Designing a nanobody against a Chryseobacterium response regulator receiver domain-containing protein

Target sequence: MKKEYLNVILADDNEGNLILFKNILQEFKVQVKVKTFCNGKDLMTYLNENIVVPEVVFLNYYLPLKNSMECLSEIKSDQKFDPMTIIVFNEDLSYEQEEEAFVTGANVIMKTPDNYRDMKKSITDIISITWQYHTSGLNKNNFIMKV

Starting nanobody, numbered sequentially along the chain: QVQLQESGGGLVAAGGSLRLSCAASGNTDKLYIMGWYRQAPGKERELVASILRGGRAEYADSVKGRFTISRDNAKNTVYLAMASLKPEDTAVYYCAARKGSIGFRGVYLESLYDYWGQGTQVTVSS

This is the structural model for those sequences.
Amino acid sequence: MKKEYLNVILADDNEGNLILFKNILQEFKVQVKVKTFCNGKDLMTYLNENIVVPEVVFLNYYLPLKNSMECLSEIKSDQKFDPMTIIVFNEDLSYEQEEEAFVTGANVIMKTPDNYRDMKKSITDIISITWQYHTSGLNKNNFIMKV
Amino acid sequence: QVQLQESGGGLVAAGGSLRLSCAASGNTDKLYIMGWYRQAPGKERELVASILRGGRAEYADSVKGRFTISRDNAKNTVYLAMASLKPEDTAVYYCAARKGSIGFRGVYLESLYDYWGQGTQVTVSS
């Protein structure tokens, strides 16, 4: 496979979450480059101005300045971002919020685990699936169904 | 720690209907994704349908409009209502479940499922 690393964005205004996610992502055998944002405005400015489209975006459901559903809607309105895998996450997602995120265009929902082991398992699963998706054309049909 | 038990399989004539059930027992909290796979003789196992805890369902193209997946979260049971059955639907049907806090849009790789049932035979005669 030609890809050597994943560009991963993490958008969350909780410093503890940013540190936790970065630590977990740095433990992977697959090279992961992580960039973090603490609000939706800075996130969207970066995405719109950057030539390189990241492979994965972890988007906390709650973000200041520009909320996550606004960010997601903007992302999905631009074909430039179609290859991105979007994970919407939070520790307190209702069924209604999960459905809203999927309808708006999220690929993955993560109700954030309350312990390190489960958090690492969830993130590991997401990255592993995304890696398969981006490194093998044959695996795309097994990873994401056209809806 | 989770056991899945399928029931409701059997022999049915083409054009008929059948309803499969899969009851989960054991440590069943946080069963986020449940689904049905099937395997016909000489073929690879394939997704039939999946459903998230919130009710969002996905279907293989070959069964859309004929099959309906549903779940009862209180009973930790998933159902597959199969209508307009064809001989091509003949297969062993497996229930599968993923424990955890993540849900995916679309078709899920078999490797994502933590638990599998023993399977139930569905045979559709012409």

All structures and binding effects described here come from computer prediction, with no laboratory measurement behind them.

Mutant 1. Let's talk about Y32→L + L52→R. The pair is predicted to hurt binding to the target. It removes an aromatic ring from the binder's CDR1 and puts a positive charge in place of a hydrophobic side chain in CDR2. Neither the starting nanobody nor this mutant settles into a reliable pose, so there are no contacts to explain the decline. The starting sequence remains the template, the best design so far, on which the next edits are made.

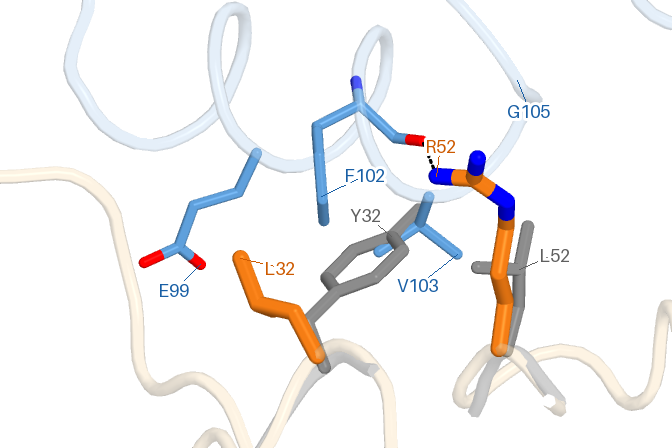
Y32→L + L52→R near target E99, F102 and V103, with the old binder laid onto the new pose; in the close-ups, old side chains are gray, new ones orange and target residues blue. The close-ups each come from a single predicted structure, whose polar contacts are dashed; the text counts only contacts that most of the models share.

Mutant 2. In the presence of S101→Y + G103→L, modelled binding appears diminished. Both edits add bulk to CDR3, and the second also takes away glycine's backbone freedom. The binder still cannot be placed with confidence, which leaves the cause open, and the template is unchanged.

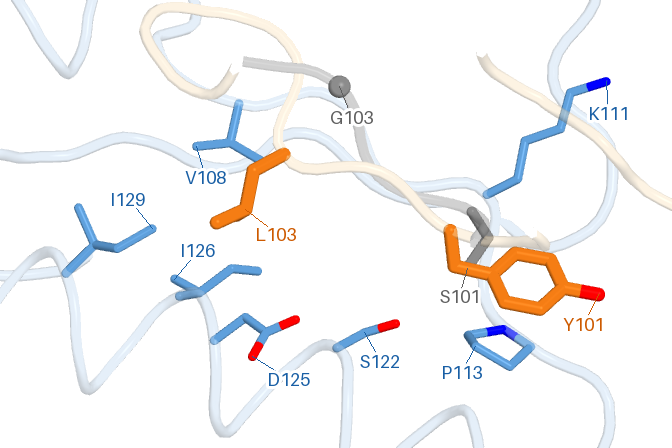
S101→Y + G103→L with target V108, K111, P113, S122 and I126.

Mutant 3. Assuming the binder acquires R53→Y + S101→W, the complex is expected to be less stable. Aromatic rings replace a charged residue in CDR2 and a small polar one in CDR3. A large ring at binder position 101 has now featured in two weaker predictions, but each time with a second edit and no trustworthy pose, so we cannot blame it alone. Neither edit is kept.

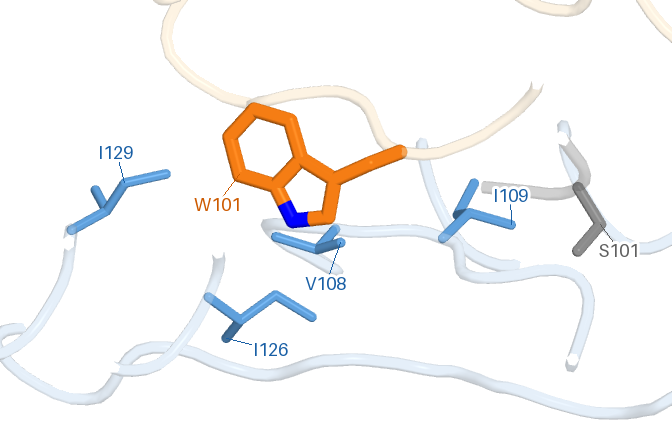
S101→W near target V108, I109, I126 and I129, with the old binder laid onto the new pose.

Mutant 4. Following S101→N + G106→F, predicted affinity increases relative to the template. A credible pose now emerges. The binder's N101 rests against target K111 and forms a main-chain hydrogen bond with it, while its side chain bonds to the K111 backbone and to target S122. Asparagine suits such a spot because its short amide can both donate and accept hydrogen bonds. Binder F106 makes no lasting contact with the target, though it might shape CDR3 by replacing a flexible glycine. The edits arrive together and share the credit, and this mutant becomes the template.

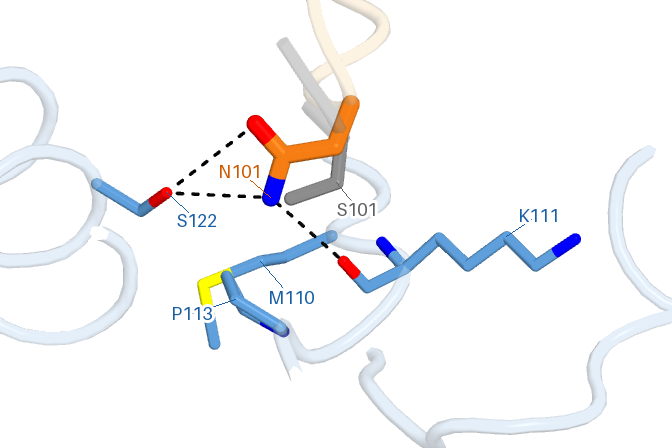
S101→N with target M110, K111, P113 and S122.

Mutant 5. Incorporating F104→H is predicted to reduce affinity sharply. In the template, this CDR3 phenylalanine lies against target V108 and I129, a hydrophobic surface where a strand meets a helix. With histidine, the pose is no longer dependable. Histidine keeps a flat ring but is smaller and more polar, so the likely lesson is that this patch needs nonpolar cover. As the only edit, it accounts for the loss, and F104 stays.

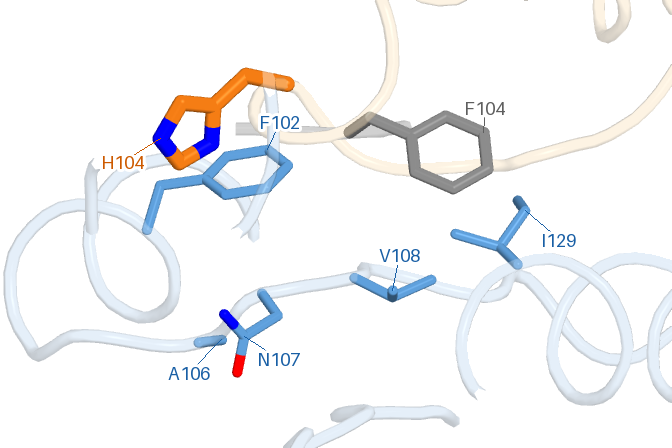
F104→H with target F102, N107, V108 and I129.

Mutant 6. Consider N101→S + I102→Y, both in CDR3. Together they badly hurt predicted binding. The template's N101 bonds to target K111 and S122, and its I102 nestles against S122 and I126 on the target helix; the mutant has no well-defined pose. Serine may be too short to reproduce the amide's bonds, or tyrosine too large for isoleucine's place. We cannot separate these possibilities, and the template stands.

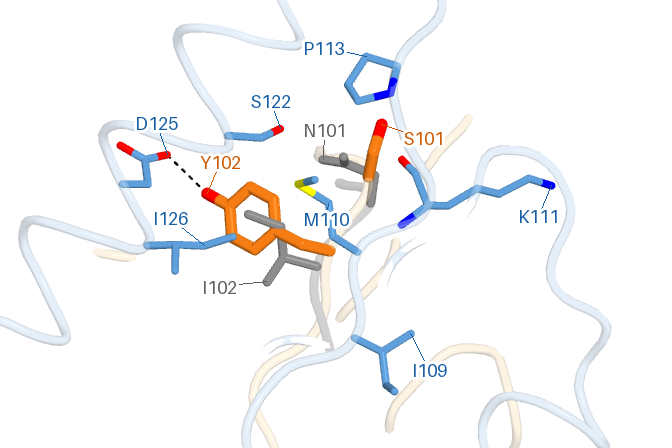
N101→S + I102→Y with target M110, K111, S122 and I126.

Mutant 7. With Y32→W + L112→G, modelled binding appears greatly diminished. In the template, Y32 of CDR1 hydrogen-bonds to target E98, and L112 of CDR3 leans on target I129. Tryptophan lacks tyrosine's hydroxyl, and glycine has no side chain to cover a hydrophobic residue. Either loss could explain why the mutant can no longer be placed reliably. Both edits are dropped.

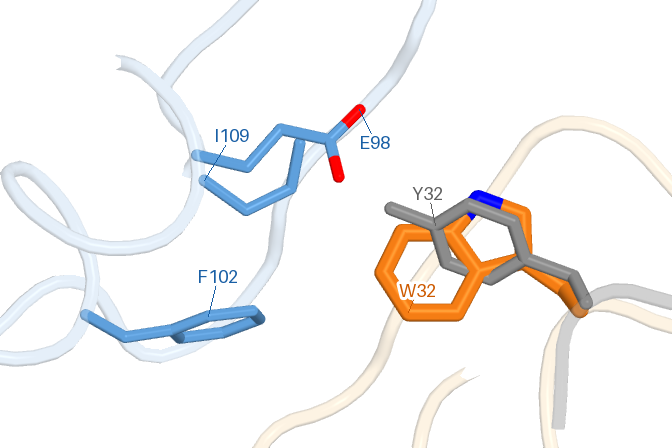
Y32→W with target E98, F102 and I109.

Mutant 8. If the binder acquires R53→K + L109→V, the complex is expected to be about as stable as before. In CDR2, R53 lies along target Y95 and hydrogen-bonds to it, whereas lysine only grazes that ring. In CDR3, L109 just brushes target I129, and valine makes a similarly faint contact with target M145. This suggests that the Y95 interaction is dispensable and that neither aliphatic side chain at binder position 109 contributes much. With nothing gained, we keep the template.

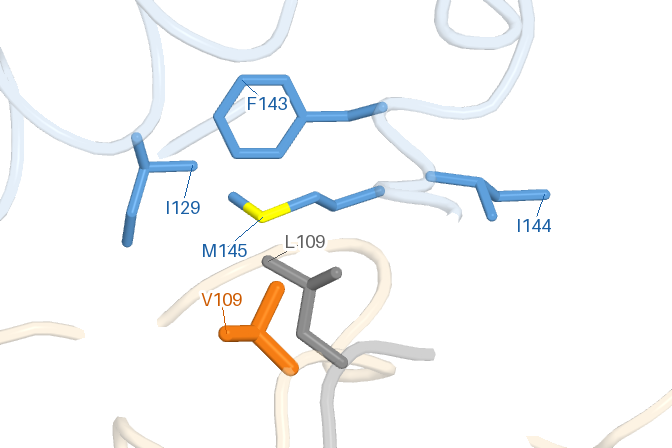
L109→V with target I129, F143 and M145.

Mutant 9. After L52→W, predicted affinity falls far below the template's. The binder's L52, in CDR2, sits against the ring of target F102, and with tryptophan the pose becomes uncertain. Both side chains are hydrophobic, so size and shape are the probable trouble: a rigid double ring may not fit where leucine does. Arginine here in mutant 1 also accompanied a decline, though with another edit. L52 is retained.

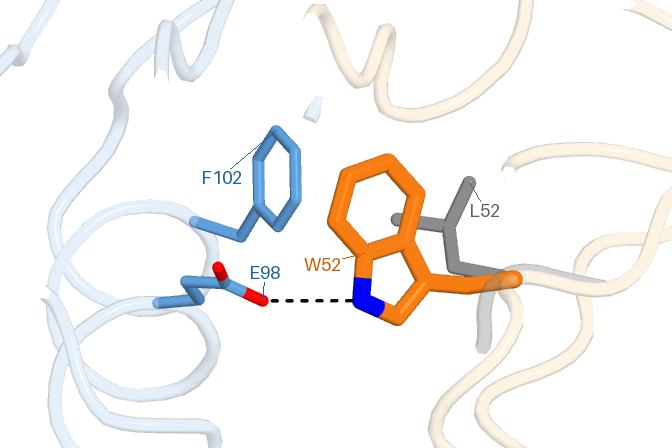
L52→W with target E98 and F102.

Mutant 10. Introducing N101→I is predicted to reduce affinity severely. The template's asparagine bonds to the backbone of target K111 and to target S122, while the mutant has no convincing pose. Isoleucine is of similar size, but its side chain cannot form hydrogen bonds, and its branching close to the backbone may disturb the main-chain pairing. This single edit shows that the residue at binder position 101 matters in its own right, and N101 stays.

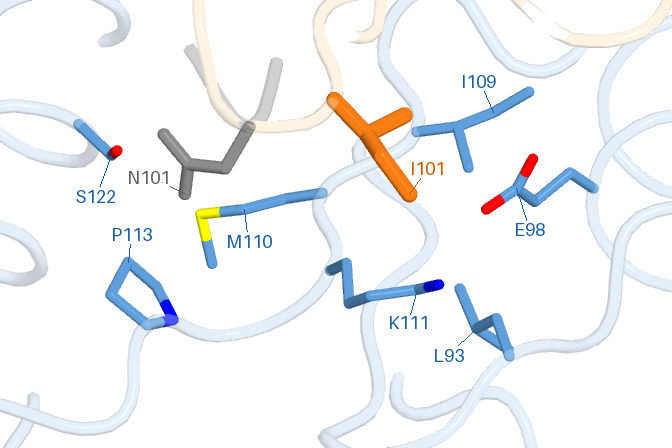
N101→I with target I109, M110, K111, P113 and S122.

Mutant 11. Let's look at R56→P in CDR2. It is predicted to hurt binding. The template's arginine forms a salt bridge with target E99 and lies against target F102. Proline still touches E99, but it has no charge and loses the contact with F102. The decline could come from either lost interaction or from proline's constraint on the backbone, so it does not establish that a charge is needed here. The edit is discarded.

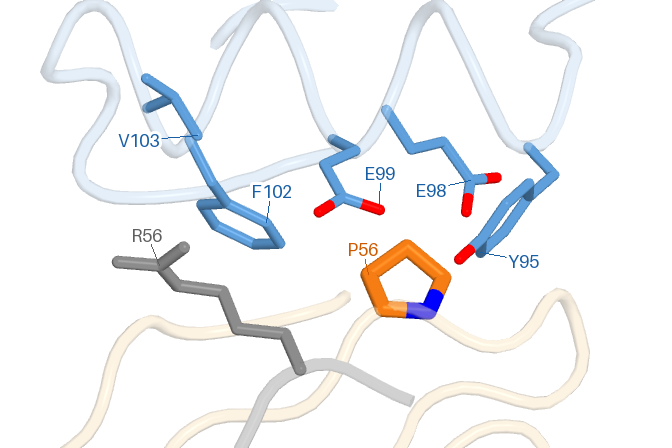
R56→P with target Y95, E98, E99 and F102.

Mutant 12. In the presence of G103→R + F104→G, computed binding appears much diminished. The template's G103 makes a main-chain hydrogen bond with target I109, drawing CDR3 alongside the target strand, and its F104 covers target V108 and I129. No reliable pose survives the edits. Arginine may crowd the close backbone approach, although mutant 5 suggests that losing the phenylalanine could be enough by itself. The template is unchanged.

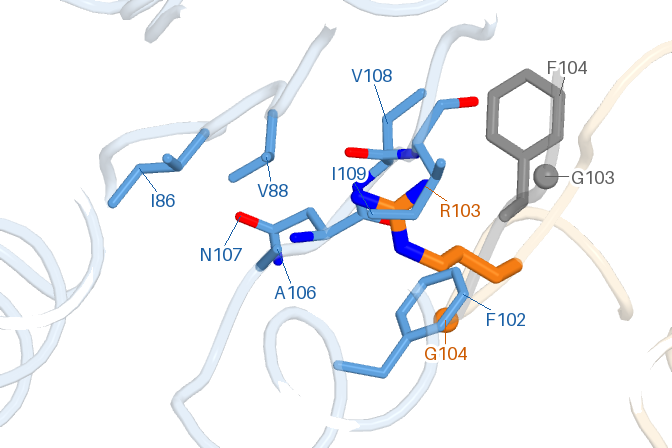
G103→R + F104→G near target F102, N107, V108 and I109, with the mutant laid onto the earlier design's pose.

Mutant 13. Given G54→P + R105→F, the complex is expected to be far less stable. G54 in CDR2 only skims target Y95. R105 in CDR3 does more: it lies against target F102 and N107, hydrogen-bonds to the F102 backbone and pairs main chains with N107. The mutant's placement is uncertain. Phenylalanine cannot supply arginine's side-chain hydrogen bond, but proline could equally distort CDR2 despite glycine's slight contact. Neither edit goes forward.

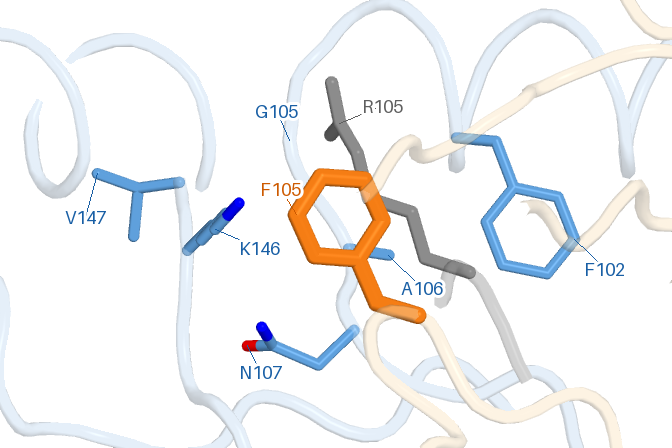
R105→F with target F102, G105, A106 and N107.

Mutant 14. Following R98→Y + Y108→E, both in CDR3, predicted affinity rises above the template's. At binder position 98, a salt bridge with target D125 gives way to a tyrosine hydrogen bond to the same residue. Position 108 has no persistent target contact before or after. Elsewhere, binder K30 gains a salt bridge with target D118, and binder K99 a backbone hydrogen bond to target K121. Binder N101 now rests on target P113, giving up its packing on K111 and its side-chain bonds while keeping the main-chain bond. The benefit may come from this wider reseating, which we cannot assign to either edit. This mutant is the new template.

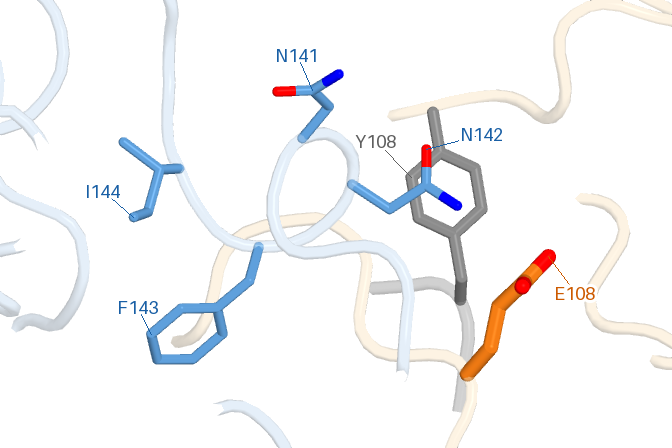
Y108→E with target N141, N142, F143 and I144.

Mutant 15. Incorporating N101→S + R105→N is predicted to reduce affinity. Like the asparagine it replaces, binder S101 bonds through its backbone to target K111 and touches P113. Binder N105 keeps arginine's contact with target F102 and adds packing and a main-chain bond with N107, while binder L112 gains contact with target D125. These contacts do not explain the decline, a reminder that a busier interface need not be a better one. We keep N101 and R105.

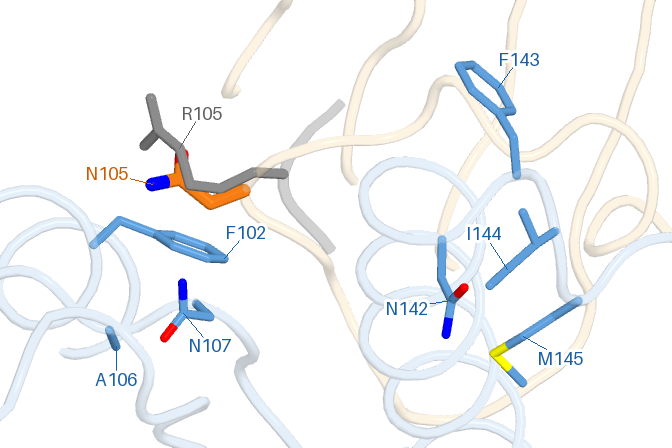
R105→N with target F102, A106, N107 and M145.

Mutant 16. Now take R56→F + L109→F. The pair is predicted to help binding. Binder F56 gives up the salt bridge but lies against both target E99 and F102, so the charge is not essential in this setting. Binder L109 only grazed target I129 and Q132, whereas phenylalanine settles against Q132, Y133, S136 and L138. Its broad ring plausibly covers a surface at the helix end that leucine and valine could not. Nearby, binder F104 gains contact with target I126, binder V107 with target I129, and the backbone of binder E108 bonds to target Y133. The edits are not tested separately, and both enter the template.

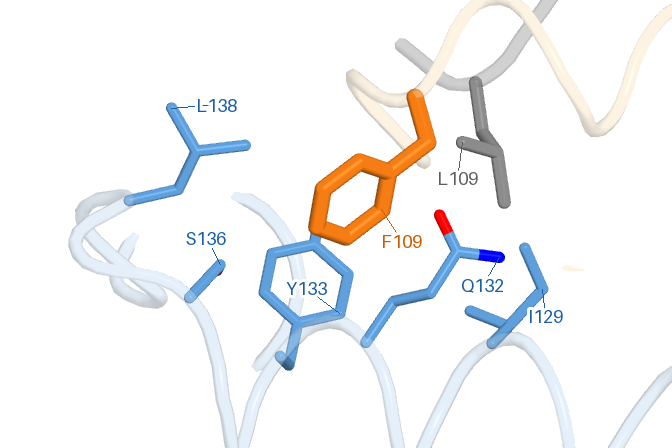
L109→F with target I129, Q132, Y133, S136 and L138.

Mutant 17. With I102→V, modelled binding appears enhanced. The binder's isoleucine touches target M110, S122 and I126; valine, one carbon smaller, keeps S122 and I126 and lets go of M110. The lost contact does not itself explain a gain, but a tight site could, with the smaller residue letting CDR3 sit more comfortably. That reading also fits the poor result with tyrosine in mutant 6, although that edit had a partner. V102 is kept.

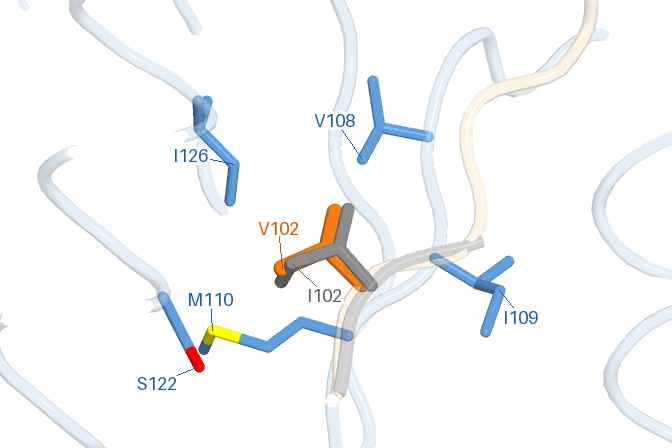
I102→V with target V108, M110, S122 and I126.

Mutant 17 is the best design overall. It carries R56→F + R98→Y + S101→N + I102→V + G106→F + Y108→E + L109→F, has a confidently modelled interface, and is predicted to bind far better than the starting nanobody.

Final sequence: QVQLQESGGGLVAAGGSLRLSCAASGNTDKLYIMGWYRQAPGKERELVASILRGGFAEYADSVKGRFTISRDNAKNTVYLAMASLKPEDTAVYYCAAYKGNVGFRFVEFESLYDYWGQGTQVTVSS

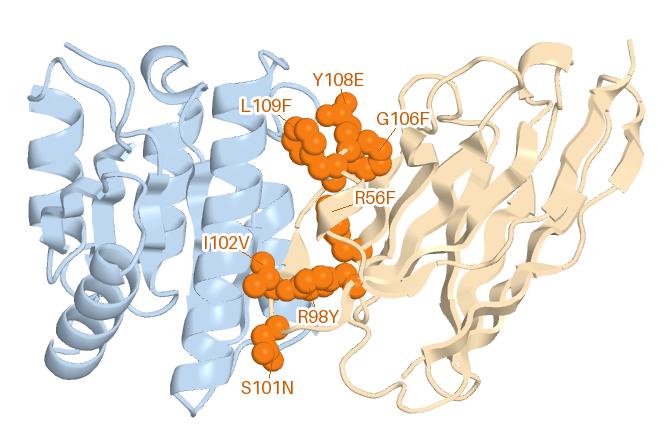
The whole final complex, with the target in pale blue, the binder in pale orange and the side chains that differ from the start as orange spheres.

What does this target want from a binder? The predictions favor a CDR3 that runs along the target strand, with main-chain hydrogen bonds from binder N101, G103 and R105 to target K111, I109 and N107. Along that stretch they favor a compact polar asparagine at 101, a small hydrophobic valine at 102 against target S122 and I126, and phenylalanine at 104 over target V108, I126, I129 and F143. Glycine at 103 and arginine at 105 are worth keeping, though neither is tested alone.

Around this core, the favored design covers target F102 with binder L52, F56 and R105, and the helix end near target Y133 with binder F109. Polar contacts complete the interface: binder K30 with target D118, Y32 with target E98, Y98 with target D125, E108 with target Y133 and N142, and S111 with target Q132.

The clearest things to avoid, each from a single edit, are histidine at binder position 104, isoleucine at 101, tryptophan at 52 and proline at 56. Extra bulk at 101 to 103 also looks unfavorable, on evidence from paired edits. Salt bridges to target E99 and D125 appear replaceable, and the predictions favor designs with aromatic side chains that stay in touch with those residues.